A nanobody against a STAS domain-containing protein from Enterobacterales

Target sequence: MSDQLRWELKAEQLCLIGELERETLLPLWQQRELVMERVESIDVSALERVDSGGLALLVHLRQIAIRHGRKPRFTGINDKLNSLIALYNLQKIISSSD

Starting nanobody: QVQLVESGGGSVQAGGSLRLSCAASGVTFSIEAMGWFRQAPGKQREFVAAIQIGSGSTYYADSVKGRFTITRDNAKNTMYLQMDSLKPEDTAVYYCNALTEDASGYLDVYWGQGTQVTVSS

Modelled complex:
């Protein structure tokens, strides 16, 4: 597949696949409200690349879930992504717990 | 590619101090941030401290706040972690890392080899 972002919504889990970057995120951004309507968790294990715009999108998706009365957890955070989250001071926002 | 070398680890009694250093070489991209992580035996690697290179802003894990201080010497591409009031719980291998951003905006993280810190009660 090309260098694009894809997603799958399985019940209450949103699975993000591929590249989450400034150049790829717009389709998800445009649909963010609909996509996040019932999401309880966000699986990032299949993300291959993330830039600072991609991290910002993850923060916004969490904020949408919070507006719907939820605290979505992020699953599948690998070592590289965990380091990005920590180095950008986002650990309390992009968290695998609660 | 960026290479990171830690130094300054060792053994100390509780209440003591150590200063870790992380020297970066081979830097051909912009370093956006540098940080320290640690891993105790049987535990996951955890965040300790970070410094944003452009702003100079620092932040710390709650467990070390007030006891550890991160600084950077931009002229030497060297980051330091001053560790005071050390506790046995601080015993771990300490790793430095660096966040780089290339011309396309792609972010990558480079790791050092780690340095052992042992705090005895």

The site has two parts. A largely helical stretch of the target, from Asp79 to Gln91, presents nonpolar Leu84, Ala86, Leu87 and Tyr88 alongside Lys80, Ser83 and Asn89. Beside it lies a polar patch, mostly loops, that includes Glu21, Arg49, Asp51 and Ser52. The nanobody meets the helical stretch with its framework, CDR2 and CDR3, and CDR3 also reaches the polar patch.

Residues are numbered sequentially along each chain, not by an antibody convention. All structures and binding changes described here are computational predictions rather than experimental observations. Each round edits the incumbent, the best design so far.

Round 1. Y106H is predicted to strengthen binding and gives a new incumbent. In CDR3, Tyr106 lies against the target's Arg49 and hydrogen-bonds to Lys80. Histidine keeps the Arg49 packing and hydrogen-bonds to that residue instead, which suggests that a compact polar ring suits this charged patch. The binder's Leu99 meanwhile loses its packing against target Leu87.

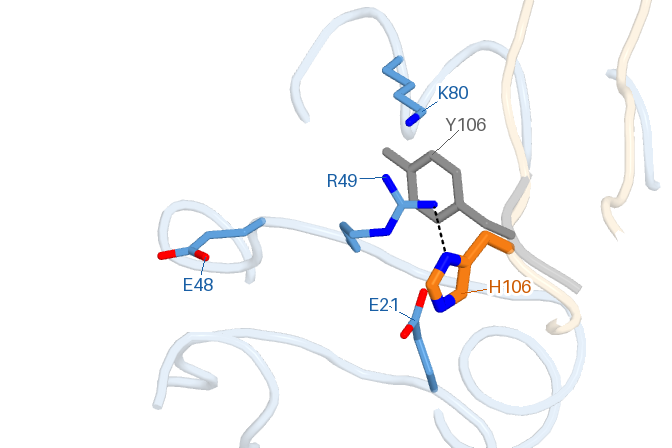
Y106H, with the old side chain in gray, the new one in orange, and target Glu21, Arg49 and Lys80 in blue. Here and below, any dashes link polar atoms that lie close in one sampled model; only those that persist from model to model count as bonds in the text.

Round 2. L99W is strongly disfavored by the calculation. Leu99 of CDR3 rests on the target's Leu84 and Tyr88, and with tryptophan there the nanobody cannot be placed reliably. The larger ring may lack room among its present neighbors.

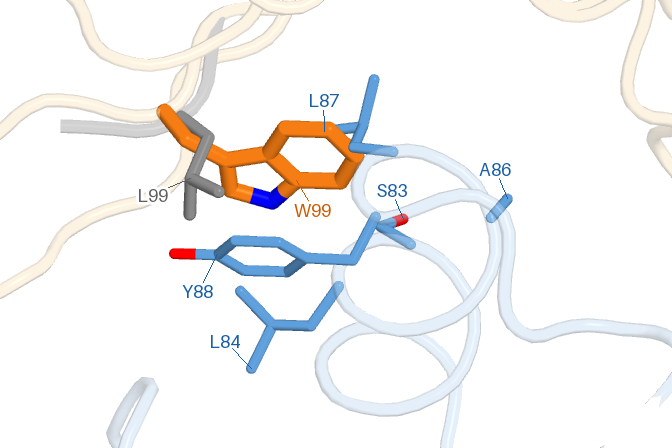
L99W overlaid on the earlier design's pose, with target Leu84, Leu87 and Tyr88.

Round 3. F29D+E32K+Q52P is predicted to weaken binding. Phe29 and Glu32 of CDR1 have no persistent target contact, and Gln52 of CDR2 only grazes target Leu87 and Tyr88. The variant has no dependable pose, and such sparse contacts do not explain why.

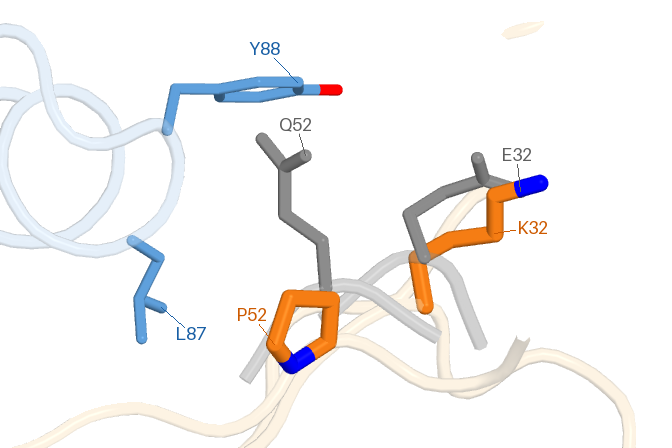
Q52P and E32K beside target Leu87 and Tyr88.

Round 4. A33G+L99W+S104N is strongly favored by the calculation and becomes the incumbent. Trp99 now spreads across the target's Lys80, Ser83, Leu84 and Leu87 and hydrogen-bonds to Ser83. In the binder, Gly33 skims target Leu87 as alanine did, position 104 still has no lasting contact, and Glu32 gains a hydrogen bond to target Tyr88. Some contacts go, including a salt bridge from binder Glu101 to target Arg22. Since tryptophan alone fares badly, it appears to need a companion edit. Removing the methyl group at position 33 plausibly makes room, though A33G is not tested separately.

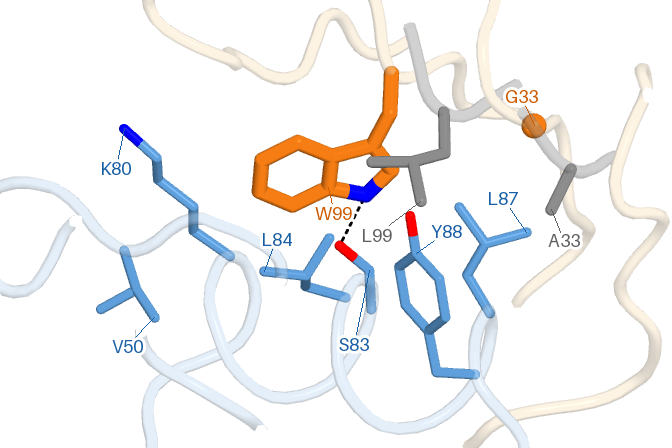
L99W and A33G with target Lys80, Ser83, Leu84 and Leu87.

Round 5. The calculation disfavors L107F. Leu107 of CDR3 sits against the target's Asp51, and phenylalanine keeps that contact while adding Leu84. The extra packing does not explain the loss, although a bulky nonpolar ring may be a poor neighbor for a carboxylate.

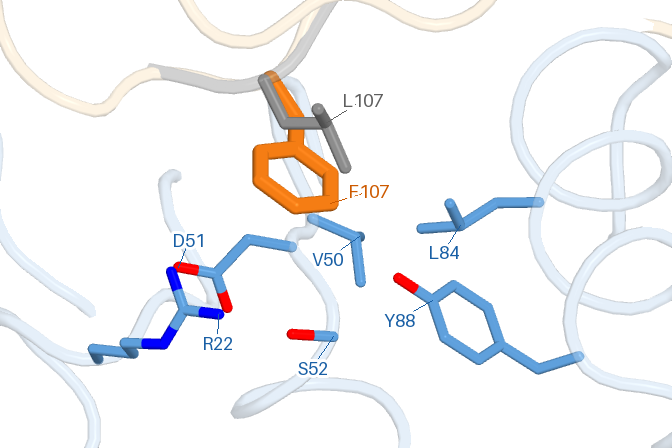
L107F near target Asp51, Ser52 and Leu84.

Round 6. Y59R+W99Y+L107I is predicted to weaken binding greatly, and no credible complex emerges. The edits disturb the binder's Tyr59 on target Leu87 and Asn89, its Trp99 on the helix, and its Leu107 on target Asp51. Losing the broad indole ring is a plausible cause, but the effects cannot be separated.

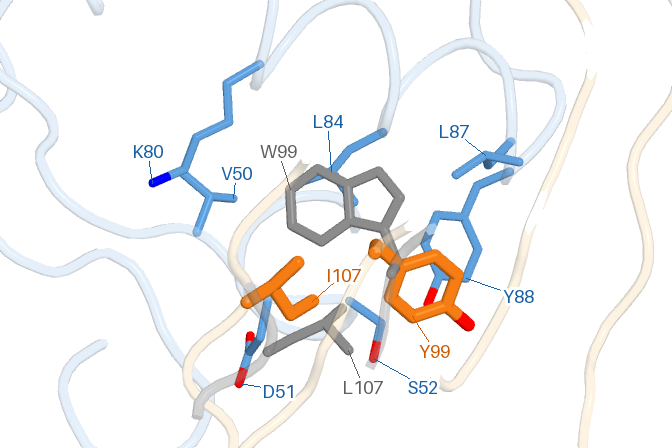
W99Y and L107I with target Asp51, Lys80, Leu84 and Leu87.

Round 7. G33A+W99L+H106Y is heavily disfavored by the calculation. Leu99 covers target Leu84, Leu87 and Tyr88 but cannot supply tryptophan's hydrogen bond to Ser83. Tyr106 lies on target Glu21 and Arg49 without histidine's hydrogen bond, and binder Glu32 loses its bond to target Tyr88. Only S104N now distinguishes this variant from the start, so that edit alone cannot sustain the earlier gains.

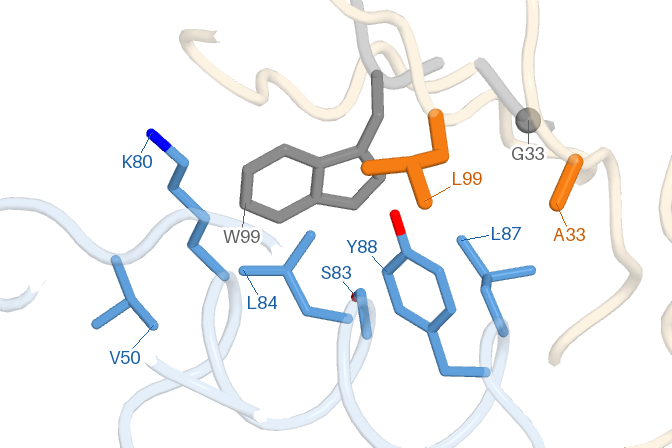
W99L and G33A with target Ser83, Leu84, Leu87 and Tyr88.

Round 8. G33Y+I51L+N97H is predicted to weaken binding sharply. The original residues make only glancing contact, Gly33 and Ile51 with target Leu87 and Asn97 with target Ser83. The variant's placement is uncertain, but new rings at positions 33 and 97 may crowd the surface around the binder's Trp99.

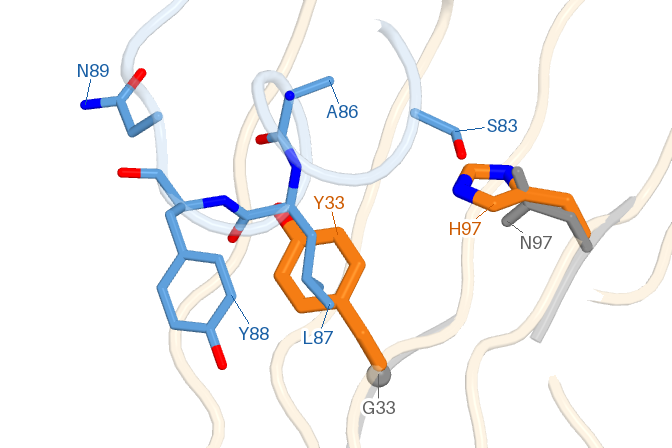
G33Y and N97H overlaid on the earlier design's pose, with target Ser83 and Leu87.

Round 9. L107R leaves predicted binding essentially unchanged, and the incumbent stays. Leucine's packing on target Asp51 gives way to faint contact with Glu21 and Asp51. Arginine forms no salt bridge with either acid, so its complementary charge seems to bring little.

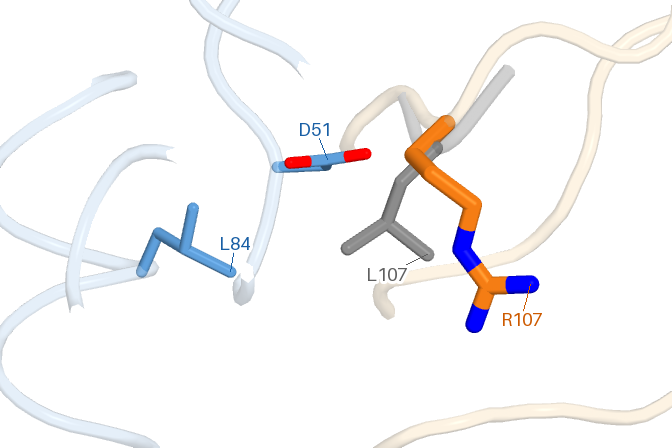
L107R near target Asp51 and Leu84.

Round 10. The calculation favors I51Q+Y59N+V109A, and all three edits are carried forward. Where Tyr59 of CDR2 leans on target Leu87 and Asn89, asparagine keeps the Asn89 contact and hydrogen-bonds to the backbone of Ala86. Like their predecessors, the binder's Gln51 brushes target Leu87 and its Ala109 rests on target Lys80. The new backbone bond is the most visible explanation, though no edit is isolated.

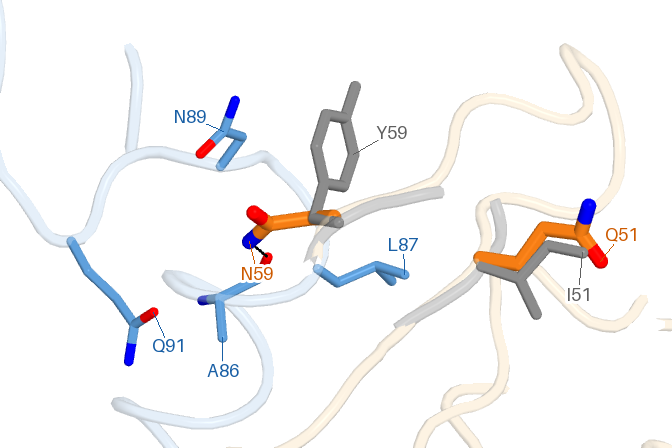
Y59N and I51Q with target Ala86, Leu87 and Asn89.

Round 11. H106D is predicted to weaken binding. In this incumbent, His106 lies against target Glu21 and Arg49 and hydrogen-bonds to Glu21. Aspartate gains a salt bridge to Arg49 but brings its negative charge close to Glu21. Repulsion and the lost hydrogen bond probably outweigh the new pairing, whereas a neutral histidine can suit either neighbor.

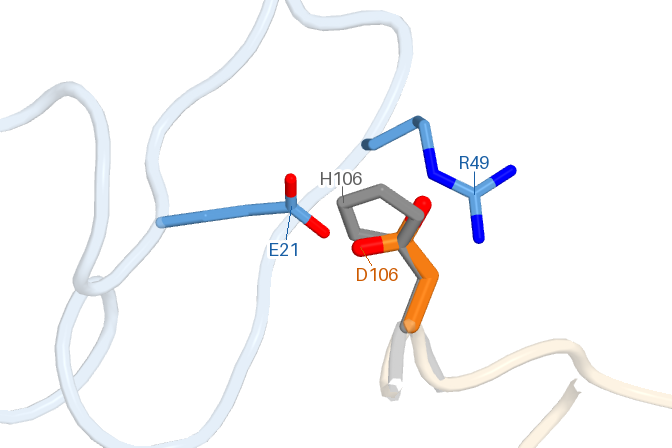
H106D with target Glu21 and Arg49.

Round 12. N59H+N97S+H106D is strongly disfavored by the calculation, with no trustworthy pose. Besides repeating the aspartate, it replaces the binder's Asn59, bonded to the backbone of target Ala86, and its Asn97, lightly touching target Ser83. The loss exceeds that of H106D alone, implying a further cost from one or both added edits.

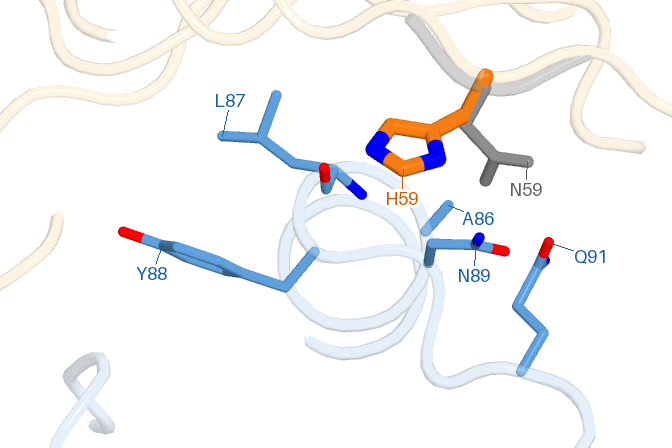
N59H overlaid on the earlier design's pose, with target Ala86 and Asn89.

Round 13. H106Y+D108E+A109P is predicted to weaken binding considerably. Tyr106 keeps the packing on target Glu21 and Arg49 but lacks the hydrogen bond. Asp108's salt bridge to target Lys80 disappears, and the longer glutamate merely grazes Arg49, so preserving charge does not preserve the pairing. Pro109 still meets Lys80, while the binder's Arg45 and Trp111 come away from target Asp79. Proline may distort the base of CDR3, but any of the edits could contribute.

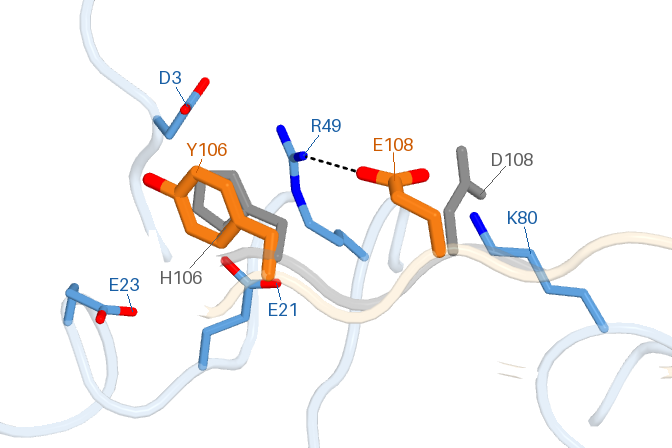
H106Y and D108E with target Glu21, Arg49 and Lys80.

Round 14. L107E is predicted to strengthen binding and joins the incumbent. Glutamate retains leucine's contact with target Asp51, hydrogen-bonds to the side chain and backbone of Ser52, and bonds to Arg49 through its own backbone. Binder Asp108 gains a salt bridge to target Arg49, although binder His106 loses its bond to target Glu21. The new network apparently outweighs the nearby like charge of Asp51. Neither phenylalanine nor arginine makes these bonds.

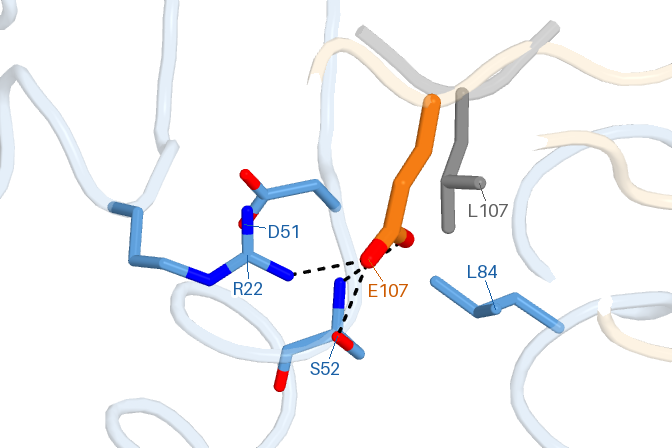
L107E beside target Arg22, Asp51 and Ser52.

Round 15. The calculation strongly disfavors E32Y+G105Q+H106F and finds no convincing pose. The edits remove the binder side chains that hydrogen-bond to target Tyr88 and Arg49, those of Glu32 and His106 respectively. Gly105 has no stable target contact but may help CDR3 turn. Which change matters most is unresolved.

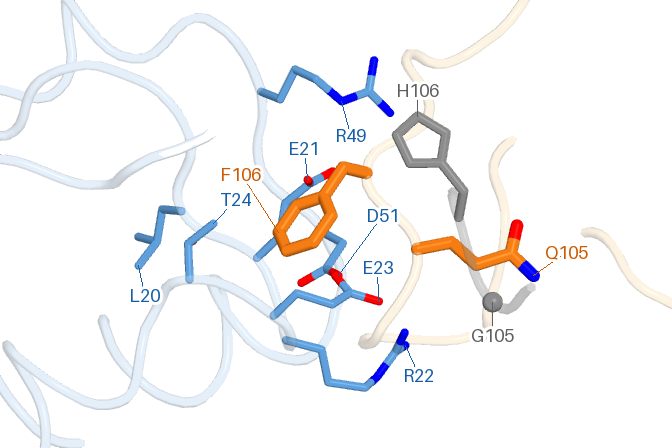
H106F and G105Q overlaid on the earlier design's pose, with target Glu21, Arg49 and Asp51.

Round 16. Q52L makes no appreciable difference to predicted binding, so glutamine is kept. Both side chains lie on the target's Leu87 and Tyr88, but only glutamine hydrogen-bonds to the Leu87 backbone. Either that bond is worth little or leucine's nonpolar surface makes up for it.

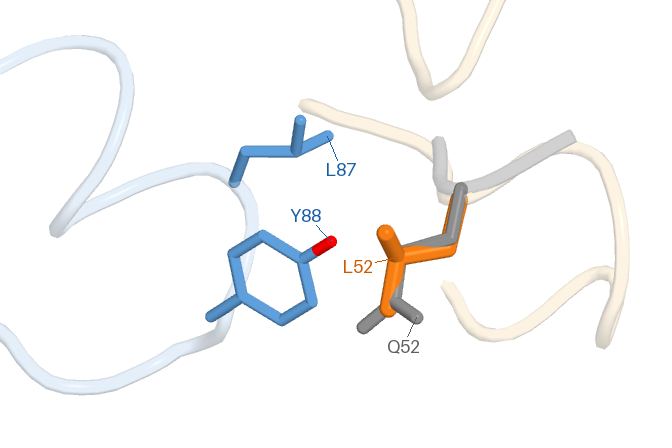
Q52L with target Leu87 and Tyr88.

Round 17. N59R+W99F+D108A is predicted to weaken binding severely, and the complex is left undefined. Arginine replaces the short amide bonded to target Ala86 and Asn89. Phenylalanine lacks the ring NH that tryptophan offers target Ser83, and alanine cannot form salt bridges with target Arg49 and Lys80. Each is a plausible cost.

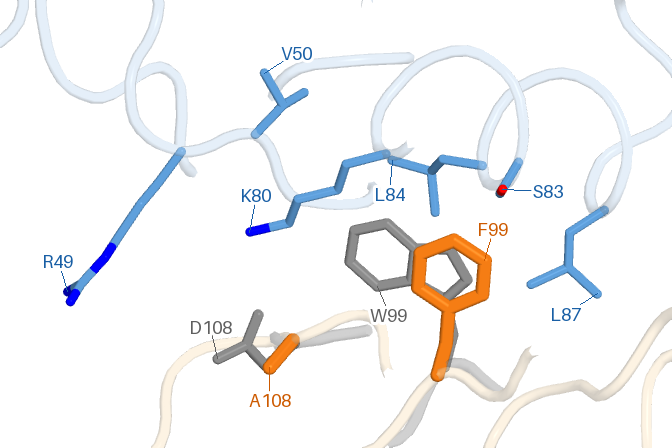
W99F and D108A with target Arg49, Lys80, Ser83 and Leu84.

Round 18. N59A is strongly disfavored by the calculation. Trimming asparagine to a methyl group removes the amide that hydrogen-bonds to the target's Ala86 backbone and to Asn89, and the nanobody no longer finds a reliable position. Coming from a single edit, this suggests that those bonds anchor CDR2 in the present design.

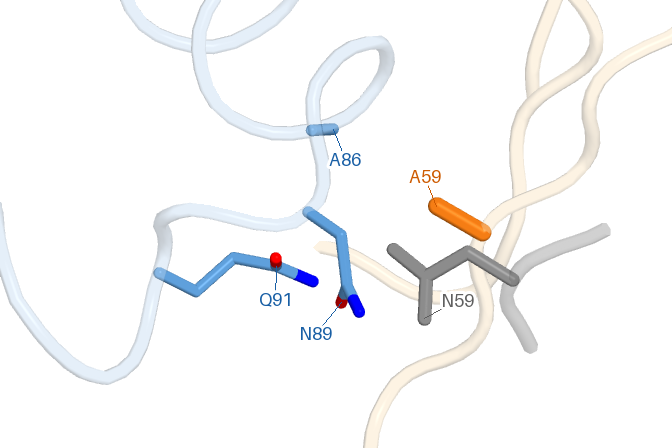
N59A near target Ala86, Asn89 and Gln91.

Round 19. A50P+Q52L+D108S is predicted to weaken binding greatly, leaving no clear pose. Q52L is neutral alone, so suspicion falls on its companions. Proline may strain the backbone where binder Ala50 meets target Leu87, and serine lacks the charge that pairs binder Asp108 with target Arg49 and Lys80.

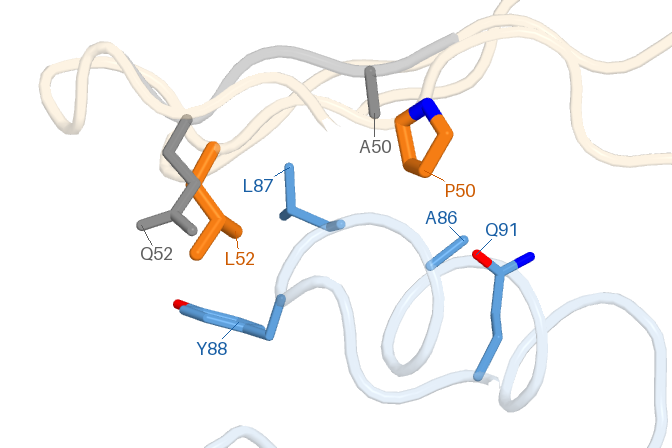
Q52L and A50P overlaid on the earlier design's pose, with target Ala86, Leu87 and Tyr88.

The best design is the incumbent from round 14, which carries A33G+I51Q+Y59N+L99W+S104N+Y106H+L107E. The calculation strongly favors it over the starting nanobody and models its interface with confidence.

Final sequence: QVQLVESGGGSVQAGGSLRLSCAASGVTFSIEGMGWFRQAPGKQREFVAAQQIGSGSTNYADSVKGRFTITRDNAKNTMYLQMDSLKPEDTAVYYCNAWTEDANGHEDAYWGQGTQVTVSS

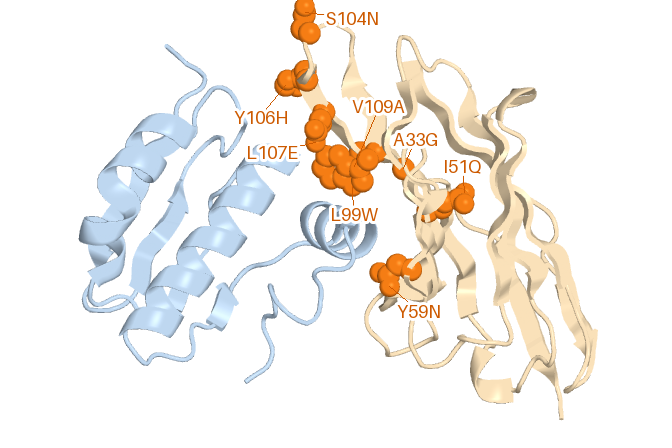
The whole final complex, with the target in pale blue, the nanobody in pale orange, and side chains that differ from the start as orange spheres.

Against the target's helical stretch, the predictions favor broad packing secured by hydrogen bonds. The binder's Trp99 covers target Lys80, Leu84 and Leu87 and bonds to Ser83, but is favored only in the company of Gly33 and Asn104, with the glycine the likelier enabler. A short amide at binder position 59 reaches target Asn89 and the Ala86 backbone. The binder's Glu32, Ala50 and either glutamine or leucine at 52 surround target Leu87 and Tyr88, while framework Phe37, Phe47 and Trp111, never edited, add aromatic packing.

Against the polar patch, the predictions favor well-placed polar groups in CDR3: histidine at 106 for target Arg49, glutamate at 107 for target Ser52, and aspartate at 108 for target Arg49 and Lys80. They disfavor alanine at 59, aspartate at 106 and phenylalanine at 107. Bulk at 33, smaller rings at 99, proline at 50 or 109 and replacements for Asp108 also look best avoided, though that evidence comes only from combined edits. Charge alone is a poor guide on this mixed surface, where the predictions favor side chains that can reach a specific hydrogen-bonding partner.